# Side-chain replacements in a minibinder against a Marinomonas sterol carrier protein

## The starting design

The starting design was a helical minibinder of 87 residues, set against an SCP-2 family sterol carrier protein from Marinomonas. All structures and binding outcomes were predictions, without experimental support.

Target sequence: MSEAKAVFESMLARFDADEADDMEAVFQFDLDDDSNYHLSINEGKCAMAEGEHDDPTVTLSMDLDTLKDVMSGELDGMAAFMQGKIRADGDIMLATKLTQIFPQ

Starting binder sequence: MTREQMKKAAYRLIKSLKKNKLMSDEELKNFADFMDKYGDPAPEELTEEEIFERLMALAKGFGDNSPKEIKQIEKLLKKTIKEVKNQ

Modelled complex:
Amino acid sequence: MSEAKAVFESMLARFDADEADDMEAVFQFDLDDDSNYHLSINEGKCAMAEGEHDDPTVTLSMDLDTLKDVMSGELDGMAAFMQGKIRADGDIMLATKLTQIFPQ
Amino acid sequence: MTREQMKKAAYRLIKSLKKNKLMSDEELKNFADFMDKYGDPAPEELTEEEIFERLMALAKGFGDNSPKEIKQIEKLLKKTIKEVKNQ
Repeated sequence: MSEAKAVFESMLARFDADEADDMEAVFQFDLDDDSNYHLSINEGKCAMAEGEHDDPTVTLSMDLDTLKDVMSGELDGMAAFMQGKIRADGDIMLATKLTQIFPQ
Repeated sequence: MTREQMKKAAYRLIKSLKKNKLMSDEELKNFADFMDKYGDPAPEELTEEEIFERLMALAKGFGDNSPKEIKQIEKLLKKTIKEVKNQ
């Protein structure tokens, strides 16, 4: 009953298949203060799993509060990256699309 | 170092990447546009390491470079940061 799991389940419930129609990507979320999760997108579908993916397209590291603030629209994700609240490795430009793919 | 020195280092890196043919004009425009929009949210003060981490992540994210080219970009960025710090 992870608080992070609830956040990712909410994101998954709001997944916008039209925005992700041609996307083939794996977003690895490494949380500083909770369990890690990854979201796999393919053919307009998104699957959630706990743990580490073998080959993520982008890895995003942050604390849970930062994730909540970004996904709620309280904090711009790229501003958070420049502030050092989000650390990123891989295809960081995919991360700019997170709030389009997972709208509030 | 200051936020303005980080921004200066970013634009100098962009020019070096073009000169060394390490990124396309489109990729460099995207990098520059990102810095135009998001350079100001950075902290007022940053260490050299913090600047390197951010700019290296952006270069890797906007470009499509081999591991060998990535090492070349790292060297260019380290030199650029030192030059900006020492002026």

The binder gathered around a target helix bearing Met78, Ala79, Phe81, Met82 and Gln83. Its Met6, Phe34, Met35 and Ala42 surrounded Met82, while Ala57 and Leu58 met Phe81. Binder residues Tyr38, Arg54 and Lys60 supplied polar links, and Phe62 reached target Met93. Throughout, residues numbered 76 or above are the target's, and the rest are the binder's. Each step modified the incumbent, the best design up to that point.

## Phe34 to histidine, Ala57 to methionine

With histidine in place of Phe34 and methionine in place of Ala57, predicted binding was severely impaired. Phe34, in helix 2, had touched target Met78 and Met82, and Ala57, in helix 3, had touched Phe81. The variant could not be placed reliably, and neither replacement could be blamed alone.

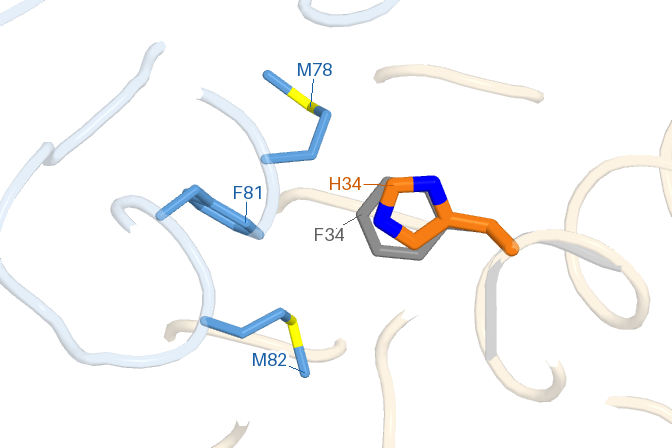
Histidine (orange) in place of Phe34 (gray), overlaid on the earlier pose beside target Met78, Phe81 and Met82 (blue). Here and below, any dashes link polar atoms that lie close in one sampled model; the text follows the consensus of the predictions, so the two can differ.

## Ala42 to methionine

The modelled interaction suffered with methionine in place of Ala42. Both side chains reached target Met82 from the loop after helix 2, so the contacts did not explain the decline.

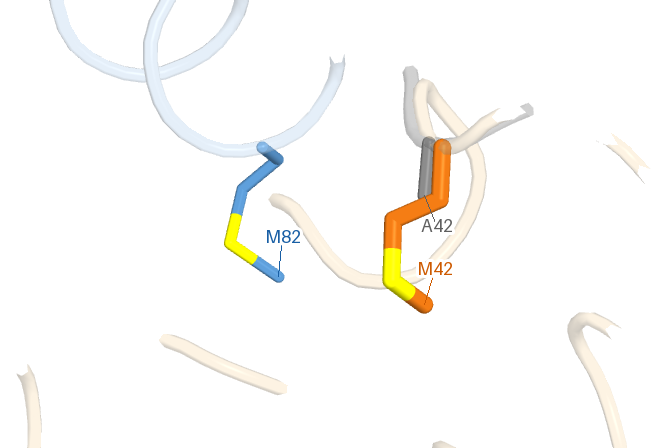
Methionine in place of Ala42, beside target Met82.

## Tyr38 to histidine, Arg54 to tyrosine

What histidine in place of Tyr38 and tyrosine in place of Arg54 did was sharply reduce predicted binding. Tyr38, in helix 2, had hydrogen-bonded to target Asp76, and Arg54, in helix 3, to the backbone of Met82 and Gln83. No dependable pose emerged, perhaps because the new rings could not reproduce those bonds.

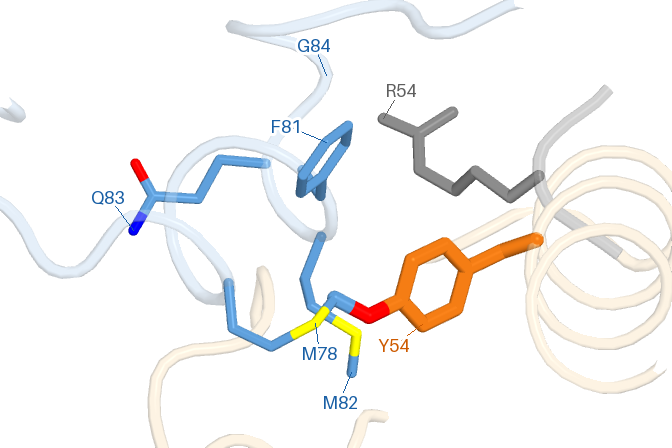
Tyrosine in place of Arg54, near target Phe81, Met82 and Gln83.

## Pro43 to leucine, Lys60 to histidine

Computed binding was greatly impaired with leucine in place of Pro43 and histidine in place of Lys60. The loop proline had rested on target Gln83, and the helix 3 lysine had formed a salt bridge with Asp89. The binder's placement became uncertain, possibly through a looser loop or the lost charge.

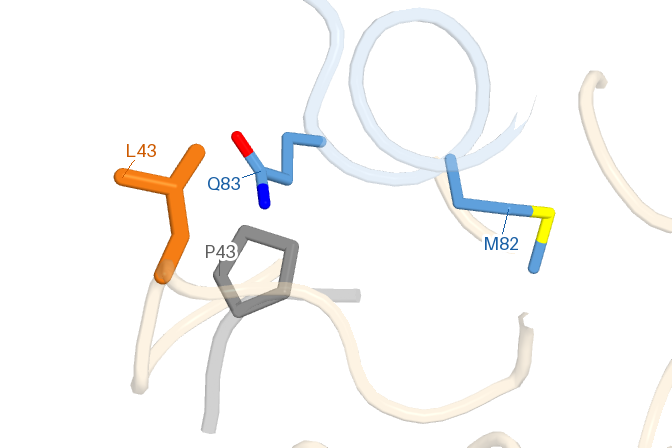
Leucine in place of Pro43, near target Met82 and Gln83.

## Arg54 to methionine, Lys60 to arginine

The predicted interaction suffered with methionine in place of Arg54 and arginine in place of Lys60. Met54 lay against target Phe81 and Met82, but its side chain could not donate hydrogen bonds. Arg60 kept the positive charge yet found no lasting partner. Either polar loss may have mattered.

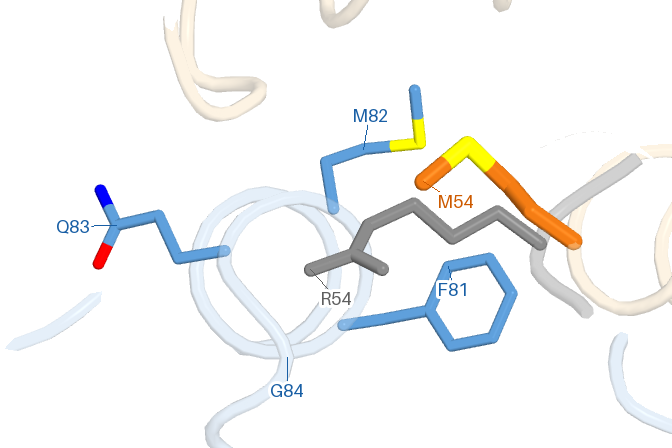
Methionine in place of Arg54, near target Phe81, Met82 and Gln83.

## Leu58 to tryptophan

The effect of tryptophan in place of Leu58 was a large reduction in expected binding. Leucine had met target Phe81 from helix 3. The variant yielded no credible complex, suggesting too little room for an indole ring.

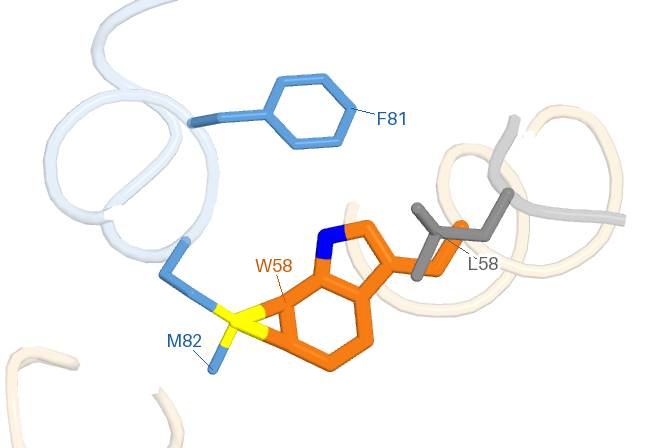
Tryptophan in place of Leu58, near target Phe81 and Met82.

## Pro43 to serine, Arg54 to leucine

With serine in place of Pro43 and leucine in place of Arg54, modelled binding was badly impaired. No trustworthy pose remained. Leucine could not repeat arginine's bonds to the target backbone, and serine may have loosened the loop beside Gln83, but the effects were inseparable.

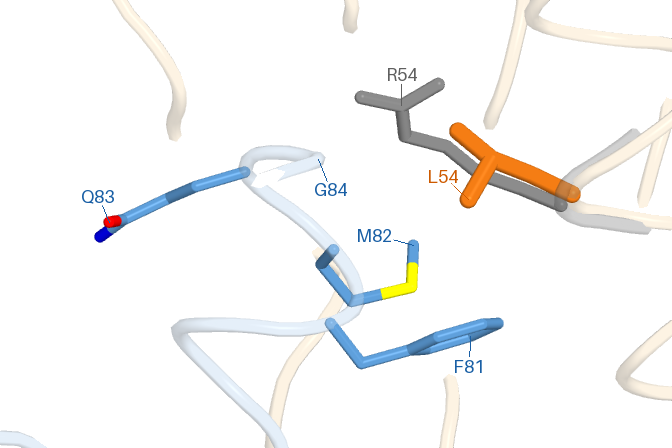
Leucine in place of Arg54, overlaid on the earlier pose near target Phe81, Met82 and Gln83.

## Ala42 to asparagine

The computed interaction suffered with asparagine in place of Ala42. The arrangement was too uncertain to assign contacts. As methionine had also lost ground here, this loop position beside target Met82 probably favored a small side chain.

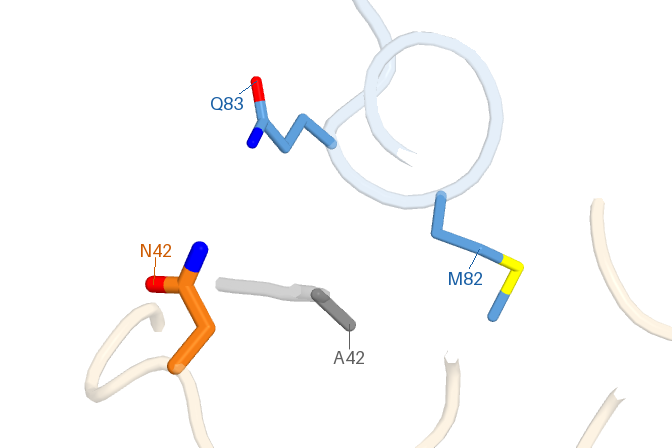
Asparagine in place of Ala42, overlaid on the earlier pose near target Met82 and Gln83.

## Lys60 to phenylalanine, Gly61 to tyrosine

What phenylalanine in place of Lys60 and tyrosine in place of Gly61 did was boost predicted binding, and this variant became the incumbent. Phe60 exchanged the salt bridge for contact with target Met93. Tyr61 reached Met78, whereas glycine had only grazed the stretch from Gly90 to Met93.

The binder also shifted. Phe34 gained target Ala79, Pro41 gained Gln83 and Glu53 gained Ile92, while Met35 left Met82 and Tyr38 ceased resting against Asp76 and Met78. Covering the nonpolar methionines with rings from helix 3 plausibly outweighed these losses, although neither replacement was tested alone.

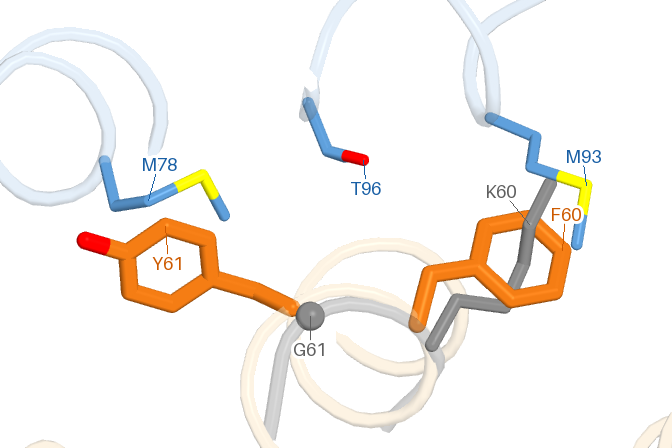
Phenylalanine and tyrosine in place of Lys60 and Gly61, with the old binder overlaid on the new pose near target Met78, Met93 and Thr96.

## Ala57 to serine

Expected binding was impaired with serine in place of Ala57. Contact with target Phe81 persisted, so the cost may have come from putting a hydroxyl against a nonpolar surface.

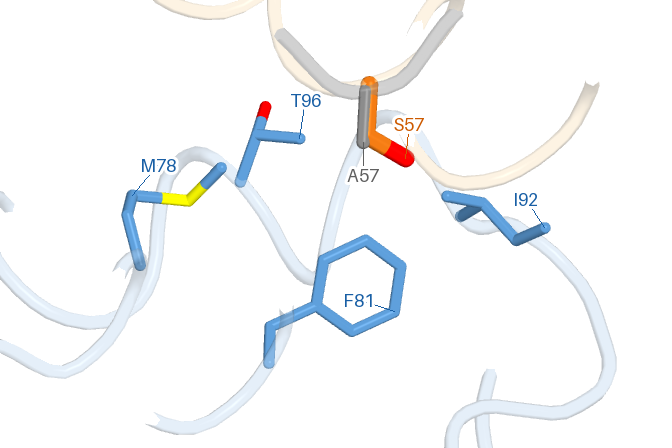
Serine in place of Ala57, near target Met78, Phe81, Ile92 and Thr96.

## Phe34 to leucine, Phe60 to valine

The modelled interaction suffered with leucine in place of Phe34 and valine in place of Phe60. Phe34 had covered target Met78, Ala79 and Met82, but leucine merely brushed the methionines. Val60 still reached Met93, and Met82 gained binder Met35 while losing Ala42. The smaller side chains probably buried less surface.

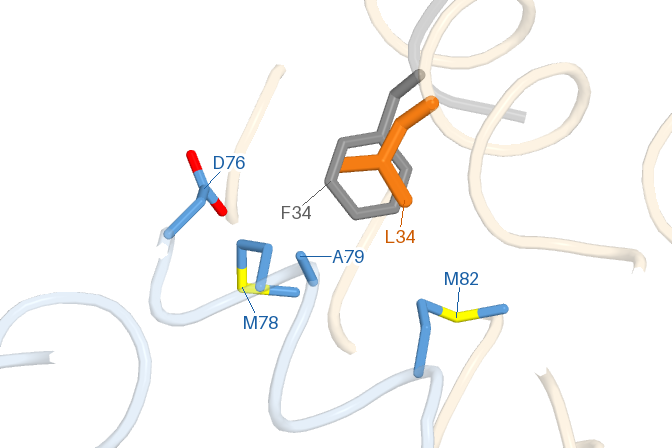
Leucine in place of Phe34, near target Met78, Ala79 and Met82.

## Phe60 to tyrosine

Tyrosine in place of Phe60 boosted computed binding and was carried forward. The ring kept target Met93 and added Ile92, which binder Glu53 relinquished. This step isolated a single hydroxyl, whose benefit appeared to lie in broader packing, since no new hydrogen bond was seen.

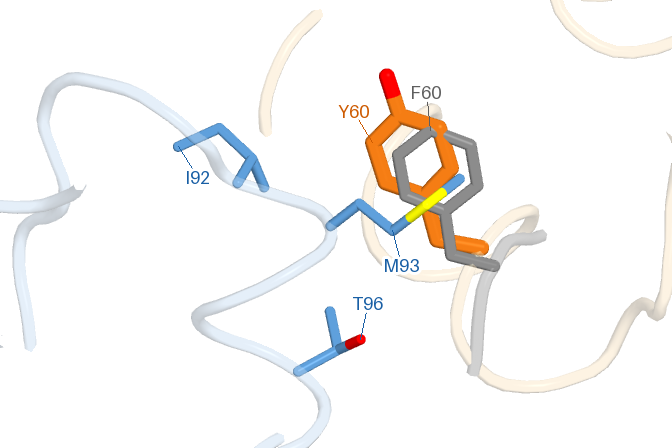
Tyrosine in place of Phe60, near target Ile92, Met93 and Thr96.

## Phe34 to histidine, Glu53 to aspartate

With histidine in place of Phe34 and aspartate in place of Glu53, predicted binding was improved, and both entered the incumbent. His34 retained only target Met78, while Asp53, in helix 3, settled against Ile92, which glutamate had scarcely reached. Neither could be credited alone. Histidine's acceptance here cast suspicion on Met57 in the first step, although the surrounding design had since changed.

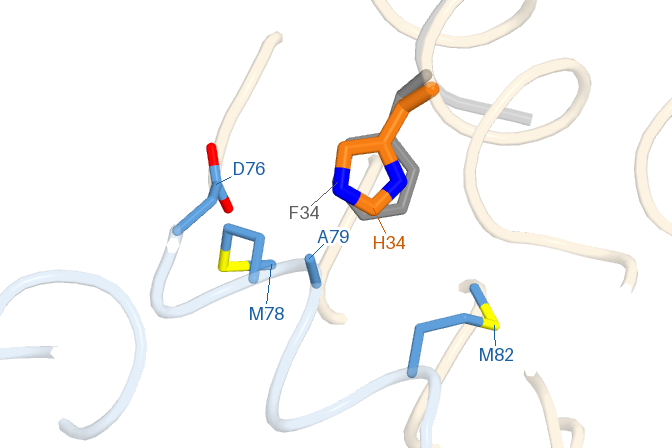
Histidine in place of Phe34, near target Asp76, Met78, Ala79 and Met82.

## Asp53 to tyrosine

The computed interaction suffered heavily with tyrosine in place of Asp53. Tyrosine kept target Ile92, touched Ala88 and hydrogen-bonded to its backbone. These added contacts left the decline unexplained.

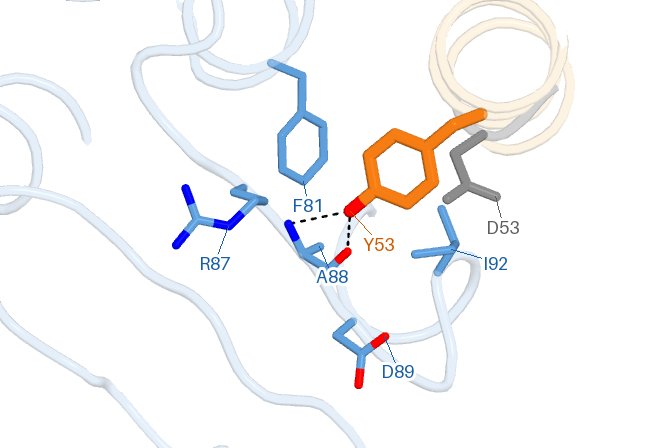
Tyrosine in place of Asp53, near target Phe81, Ala88 and Ile92.

## Tyr38 to phenylalanine, Tyr61 to leucine

What phenylalanine in place of Tyr38 and leucine in place of Tyr61 did was greatly reduce modelled binding. Position 38 stayed on target Ala79, while position 61 kept Met78 but lost Thr96. Binder Ala57 gained Met78, and Ala42 left Met82. Leucine's shorter reach or either missing hydroxyl might have been responsible.

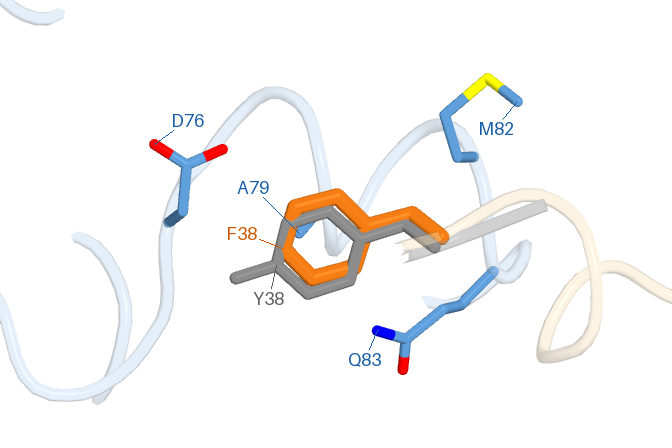
Phenylalanine in place of Tyr38, near target Asp76, Ala79, Met82 and Gln83.

## Tyr38 to phenylalanine, Tyr60 to valine

Predicted binding was severely impaired with phenylalanine in place of Tyr38 and valine in place of Tyr60. Phe38 held target Ala79 and added Met82. Tyr60 had by then spanned Ile92, Met93 and Thr96, of which valine retained only Met93. Lost coverage was a plausible cause, but Phe38, shared with the preceding step, could not be excluded.

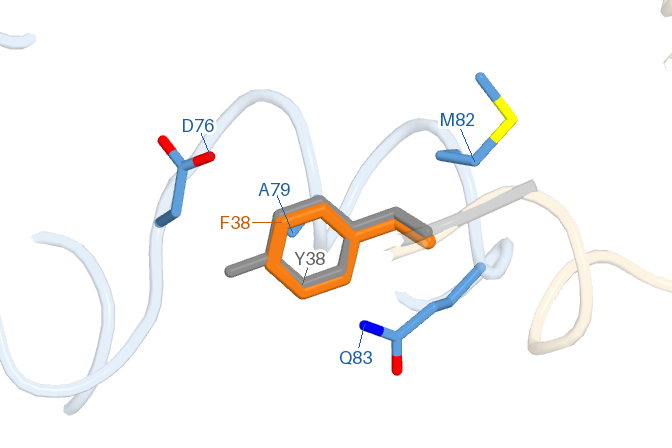
Phenylalanine in place of Tyr38, with target Asp76, Ala79, Met82 and Gln83.

## His34 to valine, Ala57 to threonine

The expected interaction suffered greatly with valine in place of His34 and threonine in place of Ala57. They kept target Met78 and Phe81 respectively, and binder Tyr38 gained Met82. However, Ala42 lost Met82, Asp53 lost Ile92 and Tyr60 lost Thr96. Beta-branched side chains tend to suit helices poorly, and these may have disturbed the wider fit.

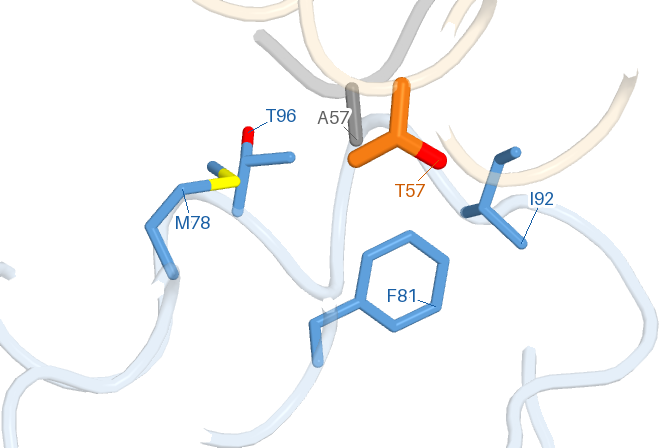
Threonine in place of Ala57, near target Met78, Phe81, Ile92 and Thr96.

## Pro41 to threonine

Threonine in place of Pro41 boosted predicted binding and was retained. This helix 2 position still touched target Gln83. Binder Asp53 gained Phe81, while Pro43 left Gln83 and Leu58 left Met82. Releasing proline's backbone constraint may have eased the fit, though the contacts gave no clear reason.

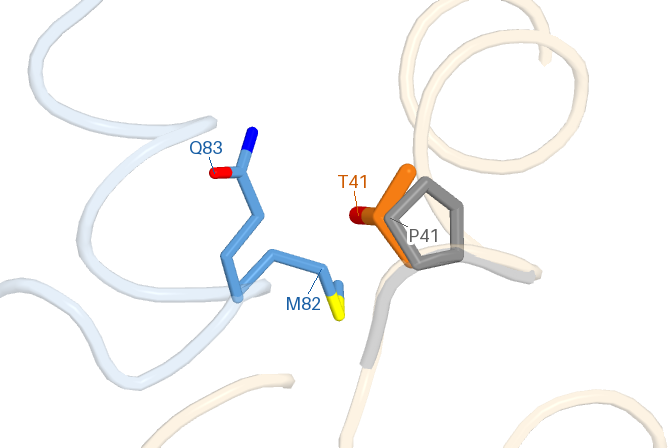
Threonine in place of Pro41, near target Met82 and Gln83.

## The final design and the target's preferences

The last incumbent was the best design, with a confidently modelled interface and far better predicted binding than the start. It carried the replacements His34, Thr41, Asp53, Tyr60 and Tyr61.

Final binder sequence: MTREQMKKAAYRLIKSLKKNKLMSDEELKNFADHMDKYGDTAPEELTEEEIFDRLMALAYYFGDNSPKEIKQIEKLLKKTIKEVKNQ

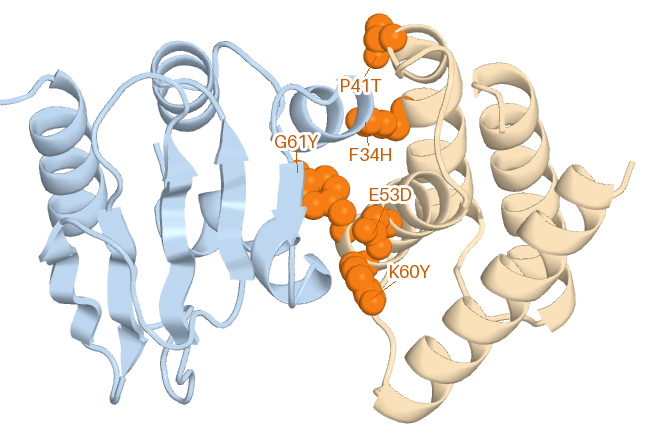
The final complex, with the target pale blue, the binder pale orange and side chains differing from the start as orange spheres.

The predictions favored a binder that covered the target's nonpolar helical surface. Aromatic residues at binder positions 60 and 61 served this well: tyrosine, preferred to phenylalanine at 60, spanned target Ile92, Met93 and Thr96, while Tyr61 covered Met78 and Thr96. Tyr38 lay on Ala79, and Arg54 combined packing against Phe81 and Met82 with a hydrogen bond to the Met82 backbone, although these two were only ever replaced alongside other residues. Threonine was favored over proline at 41, and His34 and Asp53 were favored as a pair.

Elsewhere the predictions favored restraint, with alanine at 42 against target Met82, alanine at 57 against Phe81 and leucine at 58 against Met78. They discouraged larger or polar side chains at those alanines, bulky rings at 53 and 58, and combinations that traded interface rings for smaller aliphatic groups.